A cysteine flanked by leucine side chains marks the helical face of this site on an HNH endonuclease from Bacillales. The binder is a 120-residue nanobody, numbered sequentially rather than by an antibody scheme. All structures and shifts in binding described here are computed predictions, not measurements.

Target sequence: MSNLTKETFTKCINLLKQVAKQNELSELVISSKDVHKLVGGYPGKDHRMPVCCDAMYDAMSDKDEILEKPPKDKGASLKIKYYL

Starting nanobody: DVQLVESGGGLVQPGGSLRLSCAASGDISIFDIMGWYRQAPGKQRELVATISSGGVTDYADSVKGRFTISRDNAKNTVYLQMNSLRPEDTAVYYCNAQVNLGVSILLKYWGQGTLVTVSS

Predicted complex (target, then binder):
């Protein structure tokens, strides 16, 4: 059972970056929906999408790009390009 | 960082058995499919066996009935029990984990490999 904390979402994002680097990708494009589905608890009424989005924003470096920003900043449509 | 670390390889006589282990050094719950591939000298890497998070298994025809894949989610470990080993099973065996991102993006993650040699 997944614990829906910022730490759990952060670990998922960091692992995805690590996997992408091993696949020799120069960038990783992921959405908050994808991250939350991988961690678990989404879709569902008890989701923690704002916490997931916070982890995604916190994982950005200066070179990374927000490709799609949800209307209230912390929705399921958030899409970020992380340069690797 | 998460690493997939294989162990259990070695030299064994034909007809013998080995048990390979693939231990993860961190949380690997995002990987839906885990498994084993092997690569013999001069050959392409080939699938040996896979197991889903739900326990659904699949095997290459060449190993069916001789190899058994299993998964211990509490220990973040995947096992390959190899029985009735033959010289053609000689290869480097690689642990593999896979994650689906969205609809069409499949990413594979690999361990370093463990050598299995089946020889008289």
């Amino acid at each position: 059972m997944s614990n829906l904390t910022k730490e759990t979402f952060t670990k998922c994002i960091n692992l995805l970056k690590q996997v992408a680097k091993q696949n020799e990708l120069s960038e990783l494009v992921i959405s908050s929906k994808d991250v939350h589905k991988l961690v678990g608890g989404y879709p569902g009424k008890d989701h923690r999408m704002p916490v997931c989005c916070d982890a995604m924003y916190d994982a950005m470096s200066d070179k990374d790009e927000i490709l799609e920003k949800p209307p209230k900043d912390k929705g399921a449509s958030l899409k970020i390009k992380y340069y690797l | 960082d998460v690493q997939l670390v294989e162990s259990g390889g070695g030299l064994v006589q034909p007809g013998g058995s080995l048990r390979l282990s693939c231990a993860a050094s961190g949380d690997i719950s995002i990987f839906d499919i885990m498994g084993w591939y092997r690569q013999a000298p001069g050959k392409q890497r080939e699938l040996v066996a896979t197991i889903s998070s739900g326990g659904v298994t699949d095997y290459a025809d060449s190993v069916k009935g001789r190899f058994t894949i299993s998964r211990d989610n509490a220990k973040n470990t995947v096992y390959l029990q190899m029985n009735s080993l033959r010289p053609e099973d000689t290869a480097v065996y690689y642990c593999n984990a896979q994650v689906n991102l969205g609809v069409s993006i499949l990413l594979k993650y690999w361990g370093q490999g463990t050598l299995v040699t089946v020889s008289s």

In the starting model, the binder's CDR1 residue I30 rests against that cysteine, target C12, and against L15, L16 and L38, while its neighbor F31 covers target L15 and V19. From CDR3, V99, L101, L107 and Y109 extend this largely nonpolar contact. Hydrogen bonds reach the target's Q18, Q22 and N23. Each candidate is made from, and compared with, the parent sequence, meaning the best design up to that point.

## Candidate 1: N100R

With N100R in CDR3, predicted binding is stronger. The arginine, like the asparagine, only grazes target L38, so its own contacts do not explain the gain. The difference appears in CDR1, where binder D27 forms a salt bridge with target K11 and I28 settles against the same lysine. The effect may therefore be indirect. R100 enters the parent sequence.

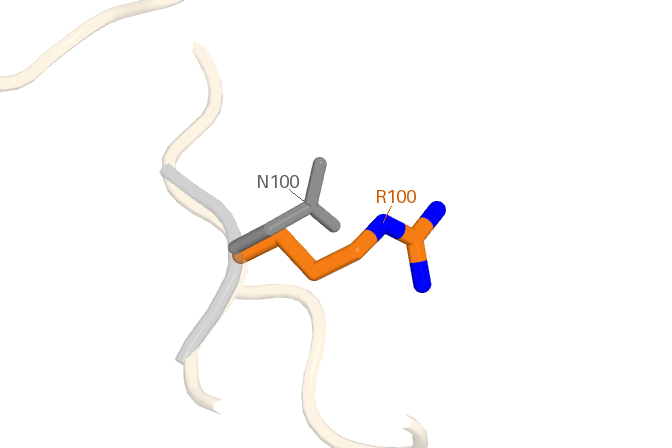
N100R has no target residue near enough to draw; close-ups show the old side chain in gray, the new one in orange and target residues in blue. Throughout, dashed lines are the polar contacts of just the one model drawn; the description keeps to bonds found in a majority of the models.

## Candidate 2: L101F

L101F underperforms in silico. The leucine lies against the target's L16 and I30, whereas the phenylalanine variant cannot be placed reliably. Both side chains are hydrophobic, which suggests that shape matters here. L101 stays.

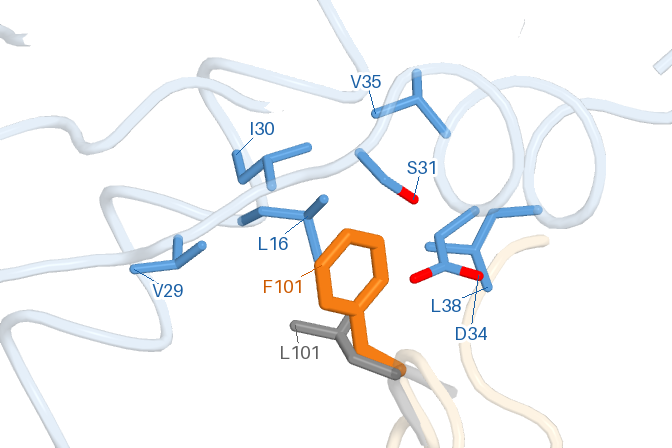
L101F is shown with target L16, I30, D34, L38 and their neighbors.

## Candidate 3: V99Y

V99Y is predicted to be strongly deleterious. The small, branched valine nestles against target L16 and L38, and with tyrosine no dependable complex emerges. A large ring with a polar tip probably cannot fit this space, and the change is discarded.

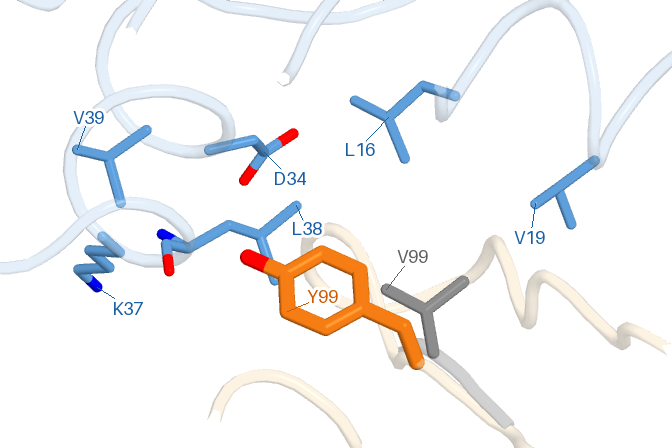
V99Y, laid onto the parent's pose, is shown near target L16, V19, D34 and L38.

## Candidate 4: Y109W

Y109W is expected to reduce affinity. The tyrosine lies along target Q18, V19 and Q22 and hydrogen-bonds to Q18, but tryptophan retains only Q22. Binder D1 and V2 also lose interactions with Q18, and I28 leaves target K11, as though the larger ring shifts the nanobody. The parent keeps Y109.

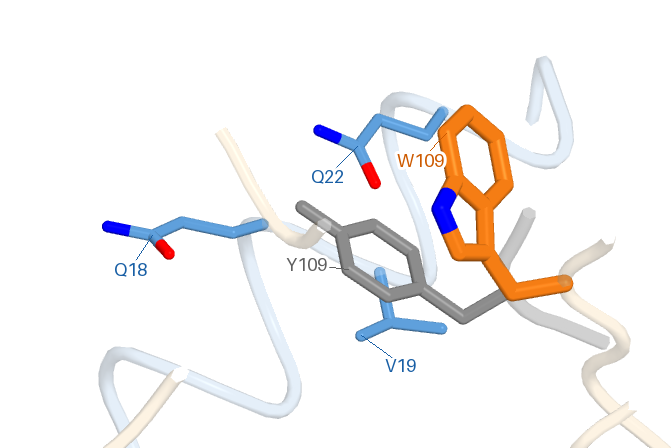
Y109W is shown beside target Q18, V19 and Q22.

## Candidate 5: I30W

Predicted binding is weaker with I30W in the binder's CDR1. Tryptophan keeps target C12 and L15 but trades L16 and L38 for the more polar T8 and K11. Binder D27 and I28 lose their hold on K11, including the salt bridge. The indole seems too bulky to sit among the leucines, and isoleucine is retained.

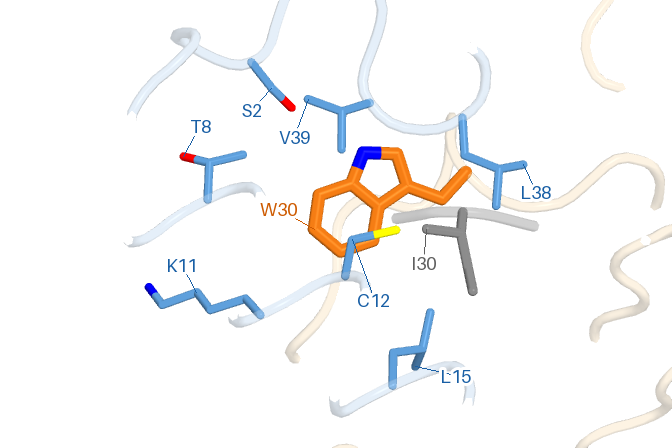
Binder I30W is shown with target T8, K11, C12, L15, L38 and nearby residues.

## Candidate 6: G102H/I105G

The CDR3 pair G102H/I105G outperforms the parent in silico. Position 102 only brushes target D34 before and after, and position 105 has no lasting contact in either form. Binder V103, however, now meets target V29. Moving the flexible glycine may let the loop bend toward that strand, although neither change can be credited alone. Both are carried forward.

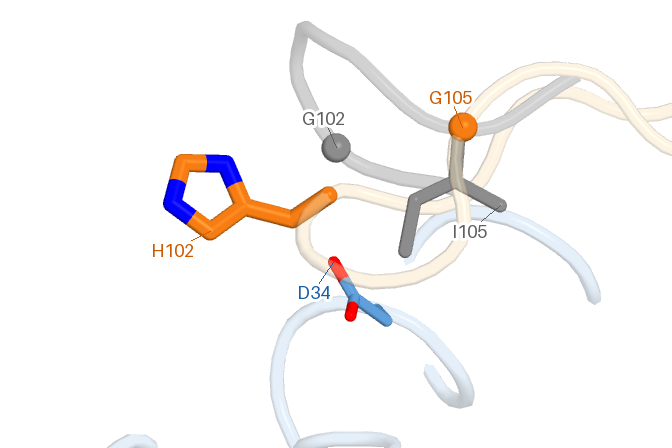
G102H/I105G is shown with target D34.

## Candidate 7: V99Y

On the updated parent, V99Y is again expected to reduce affinity sharply. The valine's fit against target L16 and L38 gives way to a complex that cannot be modelled with confidence. The same result with an altered loop supports a size limit at this position, and V99 remains.

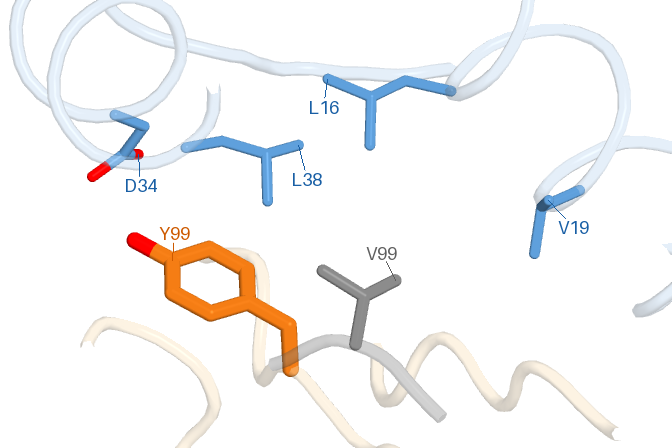
V99Y is shown among target L16, V19, D34 and L38.

## Candidate 8: Y109P

Y109P greatly underperforms in silico, and its position on the target is uncertain. Proline offers neither the ring that covers target Q18, V19 and Q22 nor a hydrogen bond to Q18. It may also distort the backbone between binder K108 and W110, which take part in backbone hydrogen bonds with target N23 and Q22. It is not adopted.

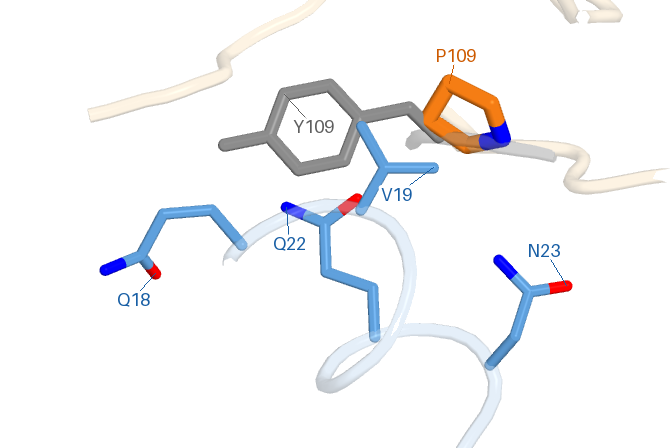
Y109P is shown with target Q18, V19, Q22 and N23.

## Candidate 9: L107P/K108A

For L107P/K108A, predicted binding is much weaker. In the parent, L107 touches target V19, A20, N23 and L25, and K108 makes a backbone hydrogen bond with N23. The variant has no reliable placement. Alanine could in principle preserve a backbone bond, so the short, rigid proline is the likelier cause, but the pair does not separate them. Both are dropped.

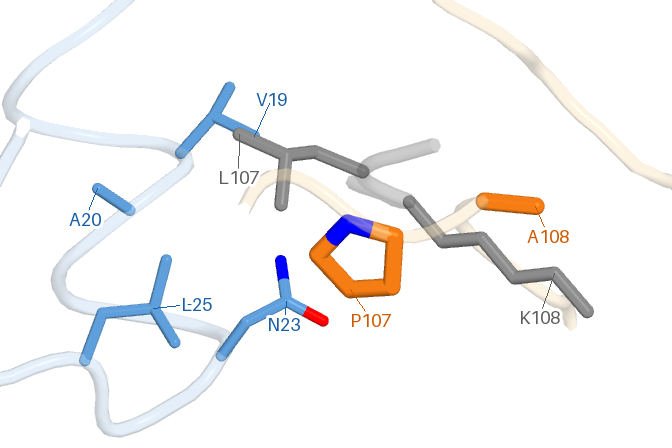
L107P/K108A is shown against target V19, A20, N23 and L25.

## Candidate 10: L107V/Y109H

L107V/Y109H is predicted to be highly deleterious. The parent's leucine and tyrosine both contact target V19, and the modelling finds no convincing arrangement for their replacements. Valine has less reach and histidine is smaller and more polar, so either or both may leave this part of the helix poorly covered. The parent is unchanged.

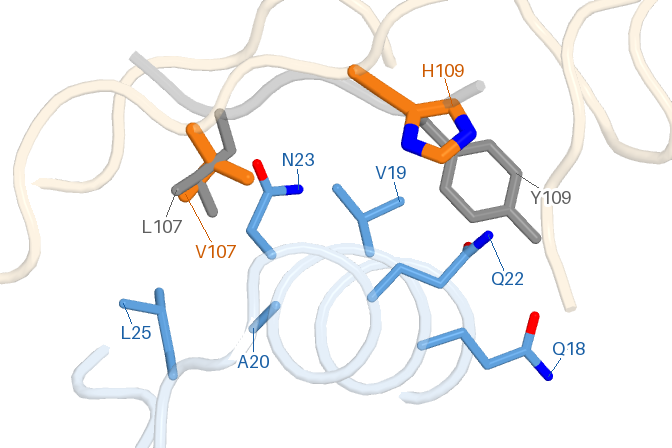
L107V/Y109H is shown with target Q18, V19, A20, Q22, N23 and L25.

## Candidate 11: L101D

Predicted affinity falls steeply with L101D, and no trustworthy binding mode is found. A carboxylate in place of the leucine would face the target's nonpolar L16 and I30, near its acidic D34. Burying a charge without a partner is costly, which plausibly explains the result. Leucine is kept.

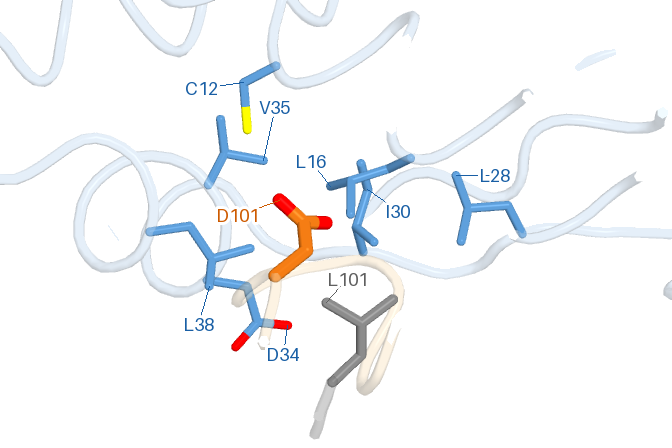
L101D, overlaid on the parent's pose, is shown near target L16, L28, I30, D34 and L38.

## Candidate 12: S104Y

S104Y is expected to enhance affinity. Serine scarcely reaches target L25, L28 and V29, whereas tyrosine lies against them and hydrogen-bonds to the backbone of E27 and V29. A strand edge can offer both nonpolar side chains and free backbone groups, which suits a ring bearing a polar group.

Elsewhere, binder V99 loses target L16, L101 loses target I30, and the hydrogen bond to target Q18 passes from Y109 to D1. The new strand contacts apparently outweigh these losses, and Y104 joins the parent sequence.

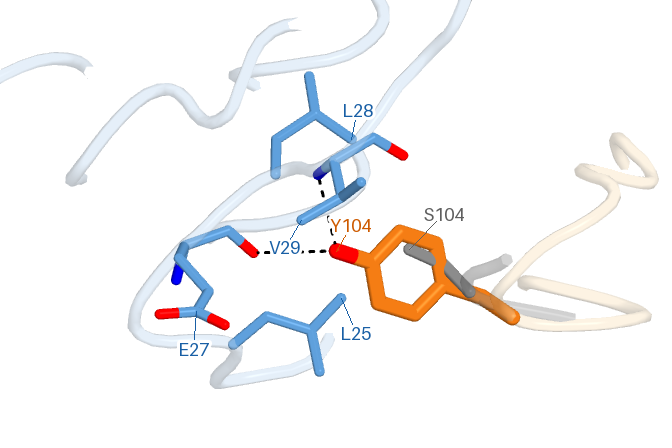
S104Y is shown beside target L25, E27, L28 and V29.

## Candidate 13: V103E/Y104H

V103E/Y104H is predicted to be beneficial. Where valine now only skims target V29, glutamate leans on it and forms a salt bridge with target K79. Histidine preserves the tyrosine's contact with L25, L28 and V29 and the bond to the V29 backbone, though not the bond to E27. Binder L101 regains target I30, and L107 gains contact with target L25. The charge pair is an attractive explanation, but it is not tested alone. Both changes are kept.

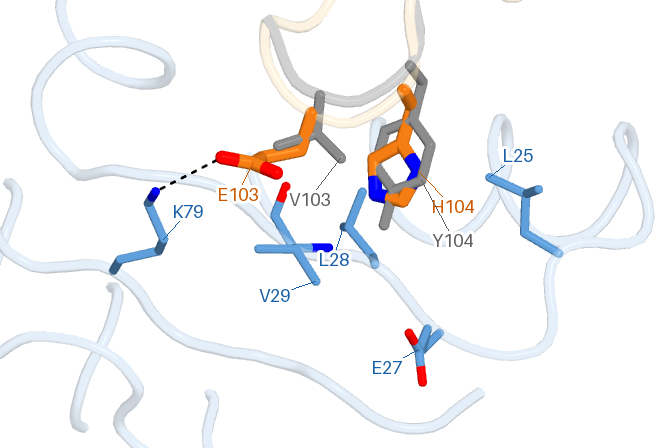
V103E/Y104H is shown with target L25, E27, L28, V29 and K79.

## Candidate 14: L101W/H104I

L101W/H104I underperforms by a wide margin in silico. Tryptophan keeps the target's L16 and I30, adds L28, D34 and L38, and bonds to the V29 backbone, while binder H102 gains a hydrogen bond to D34. Isoleucine, however, touches only L25 and cannot supply the histidine's hydrogen bond.

Farther off, binder V2 loses its bond to target Q18, and D27 and I28 lose their salt bridge and packing with target K11. Local gains can thus accompany a poorer interface overall. Either change could be responsible, and neither is retained.

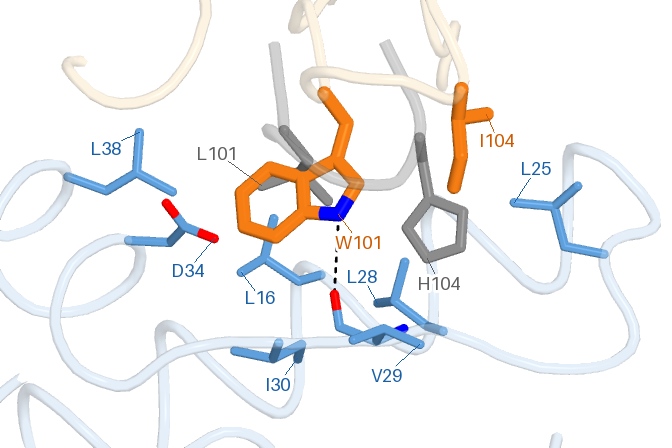
L101W/H104I is shown with target L16, L25, L28, V29, I30, D34 and L38.

## Candidate 15: F31Y

Adding a hydroxyl through F31Y is predicted to be deleterious. Phenylalanine sits firmly on target L15 and V19, while tyrosine makes only glancing contact. Binder Q3 gains L15, but V2 loses it, and D1 and V2 lose interactions with target Q18. This nonpolar surface probably gives the hydroxyl no partner. F31 stays.

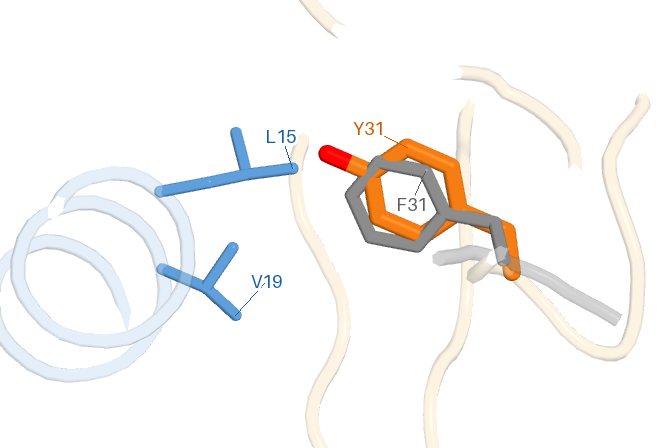
F31Y is shown against target L15 and V19.

## Candidate 16: Y109W

In the current parent, Y109W again gives weaker predicted binding. This time both rings contact target V19 and Q22, and neither bonds to Q18. The losses lie elsewhere: binder D1 no longer rests on Q18, and the D27 salt bridge and I28 contact with target K11 disappear. Bulk therefore seems a better explanation for both tryptophan results than a missing hydroxyl. Tyrosine remains.

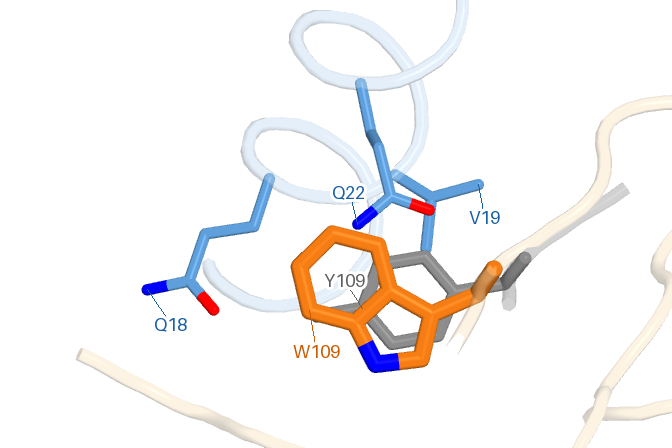
Y109W is shown next to target Q18, V19 and Q22.

## Candidate 17: H102P/H104W

H102P/H104W is expected to lower affinity. Proline makes fuller contact with target D34, and tryptophan adds E27 to the contacts with L25, L28 and V29, but the hydrogen bond to the V29 backbone is gone. That loss or a stiffer loop could account for the outcome. Both histidines are retained.

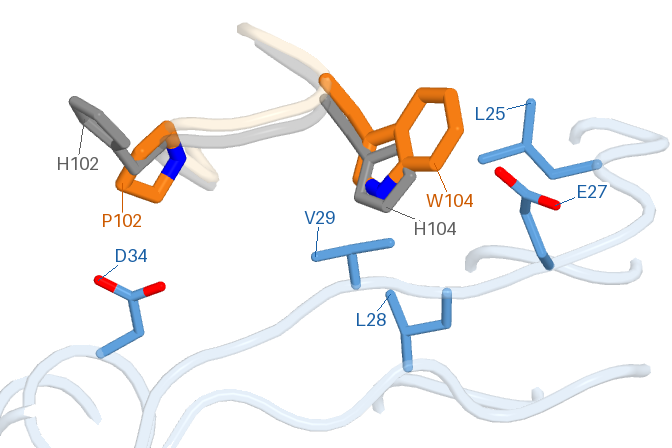
H102P/H104W is shown with target L25, E27, L28, V29 and D34.

## The resulting design

Candidate 13 is the best design overall, carrying N100R/G102H/V103E/S104H/I105G relative to the start. Its predicted binding is much stronger than the starting nanobody's, and its interface is modelled with confidence.

Final nanobody: DVQLVESGGGLVQPGGSLRLSCAASGDISIFDIMGWYRQAPGKQRELVATISSGGVTDYADSVKGRFTISRDNAKNTVYLQMNSLRPEDTAVYYCNAQVRLHEHGLLKYWGQGTLVTVSS

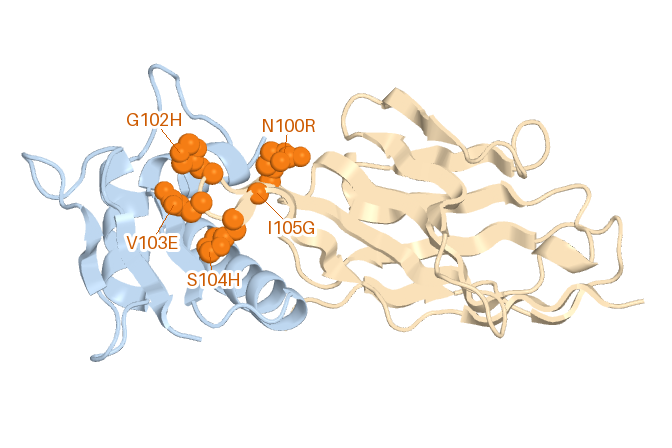
The final complex is shown with the target in pale blue, the binder in pale orange and the side chains that differ from the start as orange spheres.

## What this target wants

The predictions favor closely fitted nonpolar side chains at the center. Binder I30, V99 and L101 suit the patch formed by target C12, L15, L16, I30 and L38, and binder F31 suits L15 and V19. Along the helix, they favor leucine at 107 and tyrosine at 109, with backbone hydrogen bonds involving binder V2, K108 and W110 left intact.

The predicted gains come from the rim. Position 104 does best with a polar ring, tyrosine or histidine, that both covers target L25 and L28 and bonds to the V29 backbone. The best model also pairs acidic residues with lysines, binder D27 with target K11 and E103 with K79. R100, H102 and G105 make little direct contact and may help by shaping the loop.

The predictions disfavor larger rings at binder positions 30, 99, 101 and 109, a buried charge at 101, a hydroxyl at 31 and proline at 109. With less certainty, because these changes come in pairs, they also argue against shortening L107 or giving up the hydrogen bond from position 104.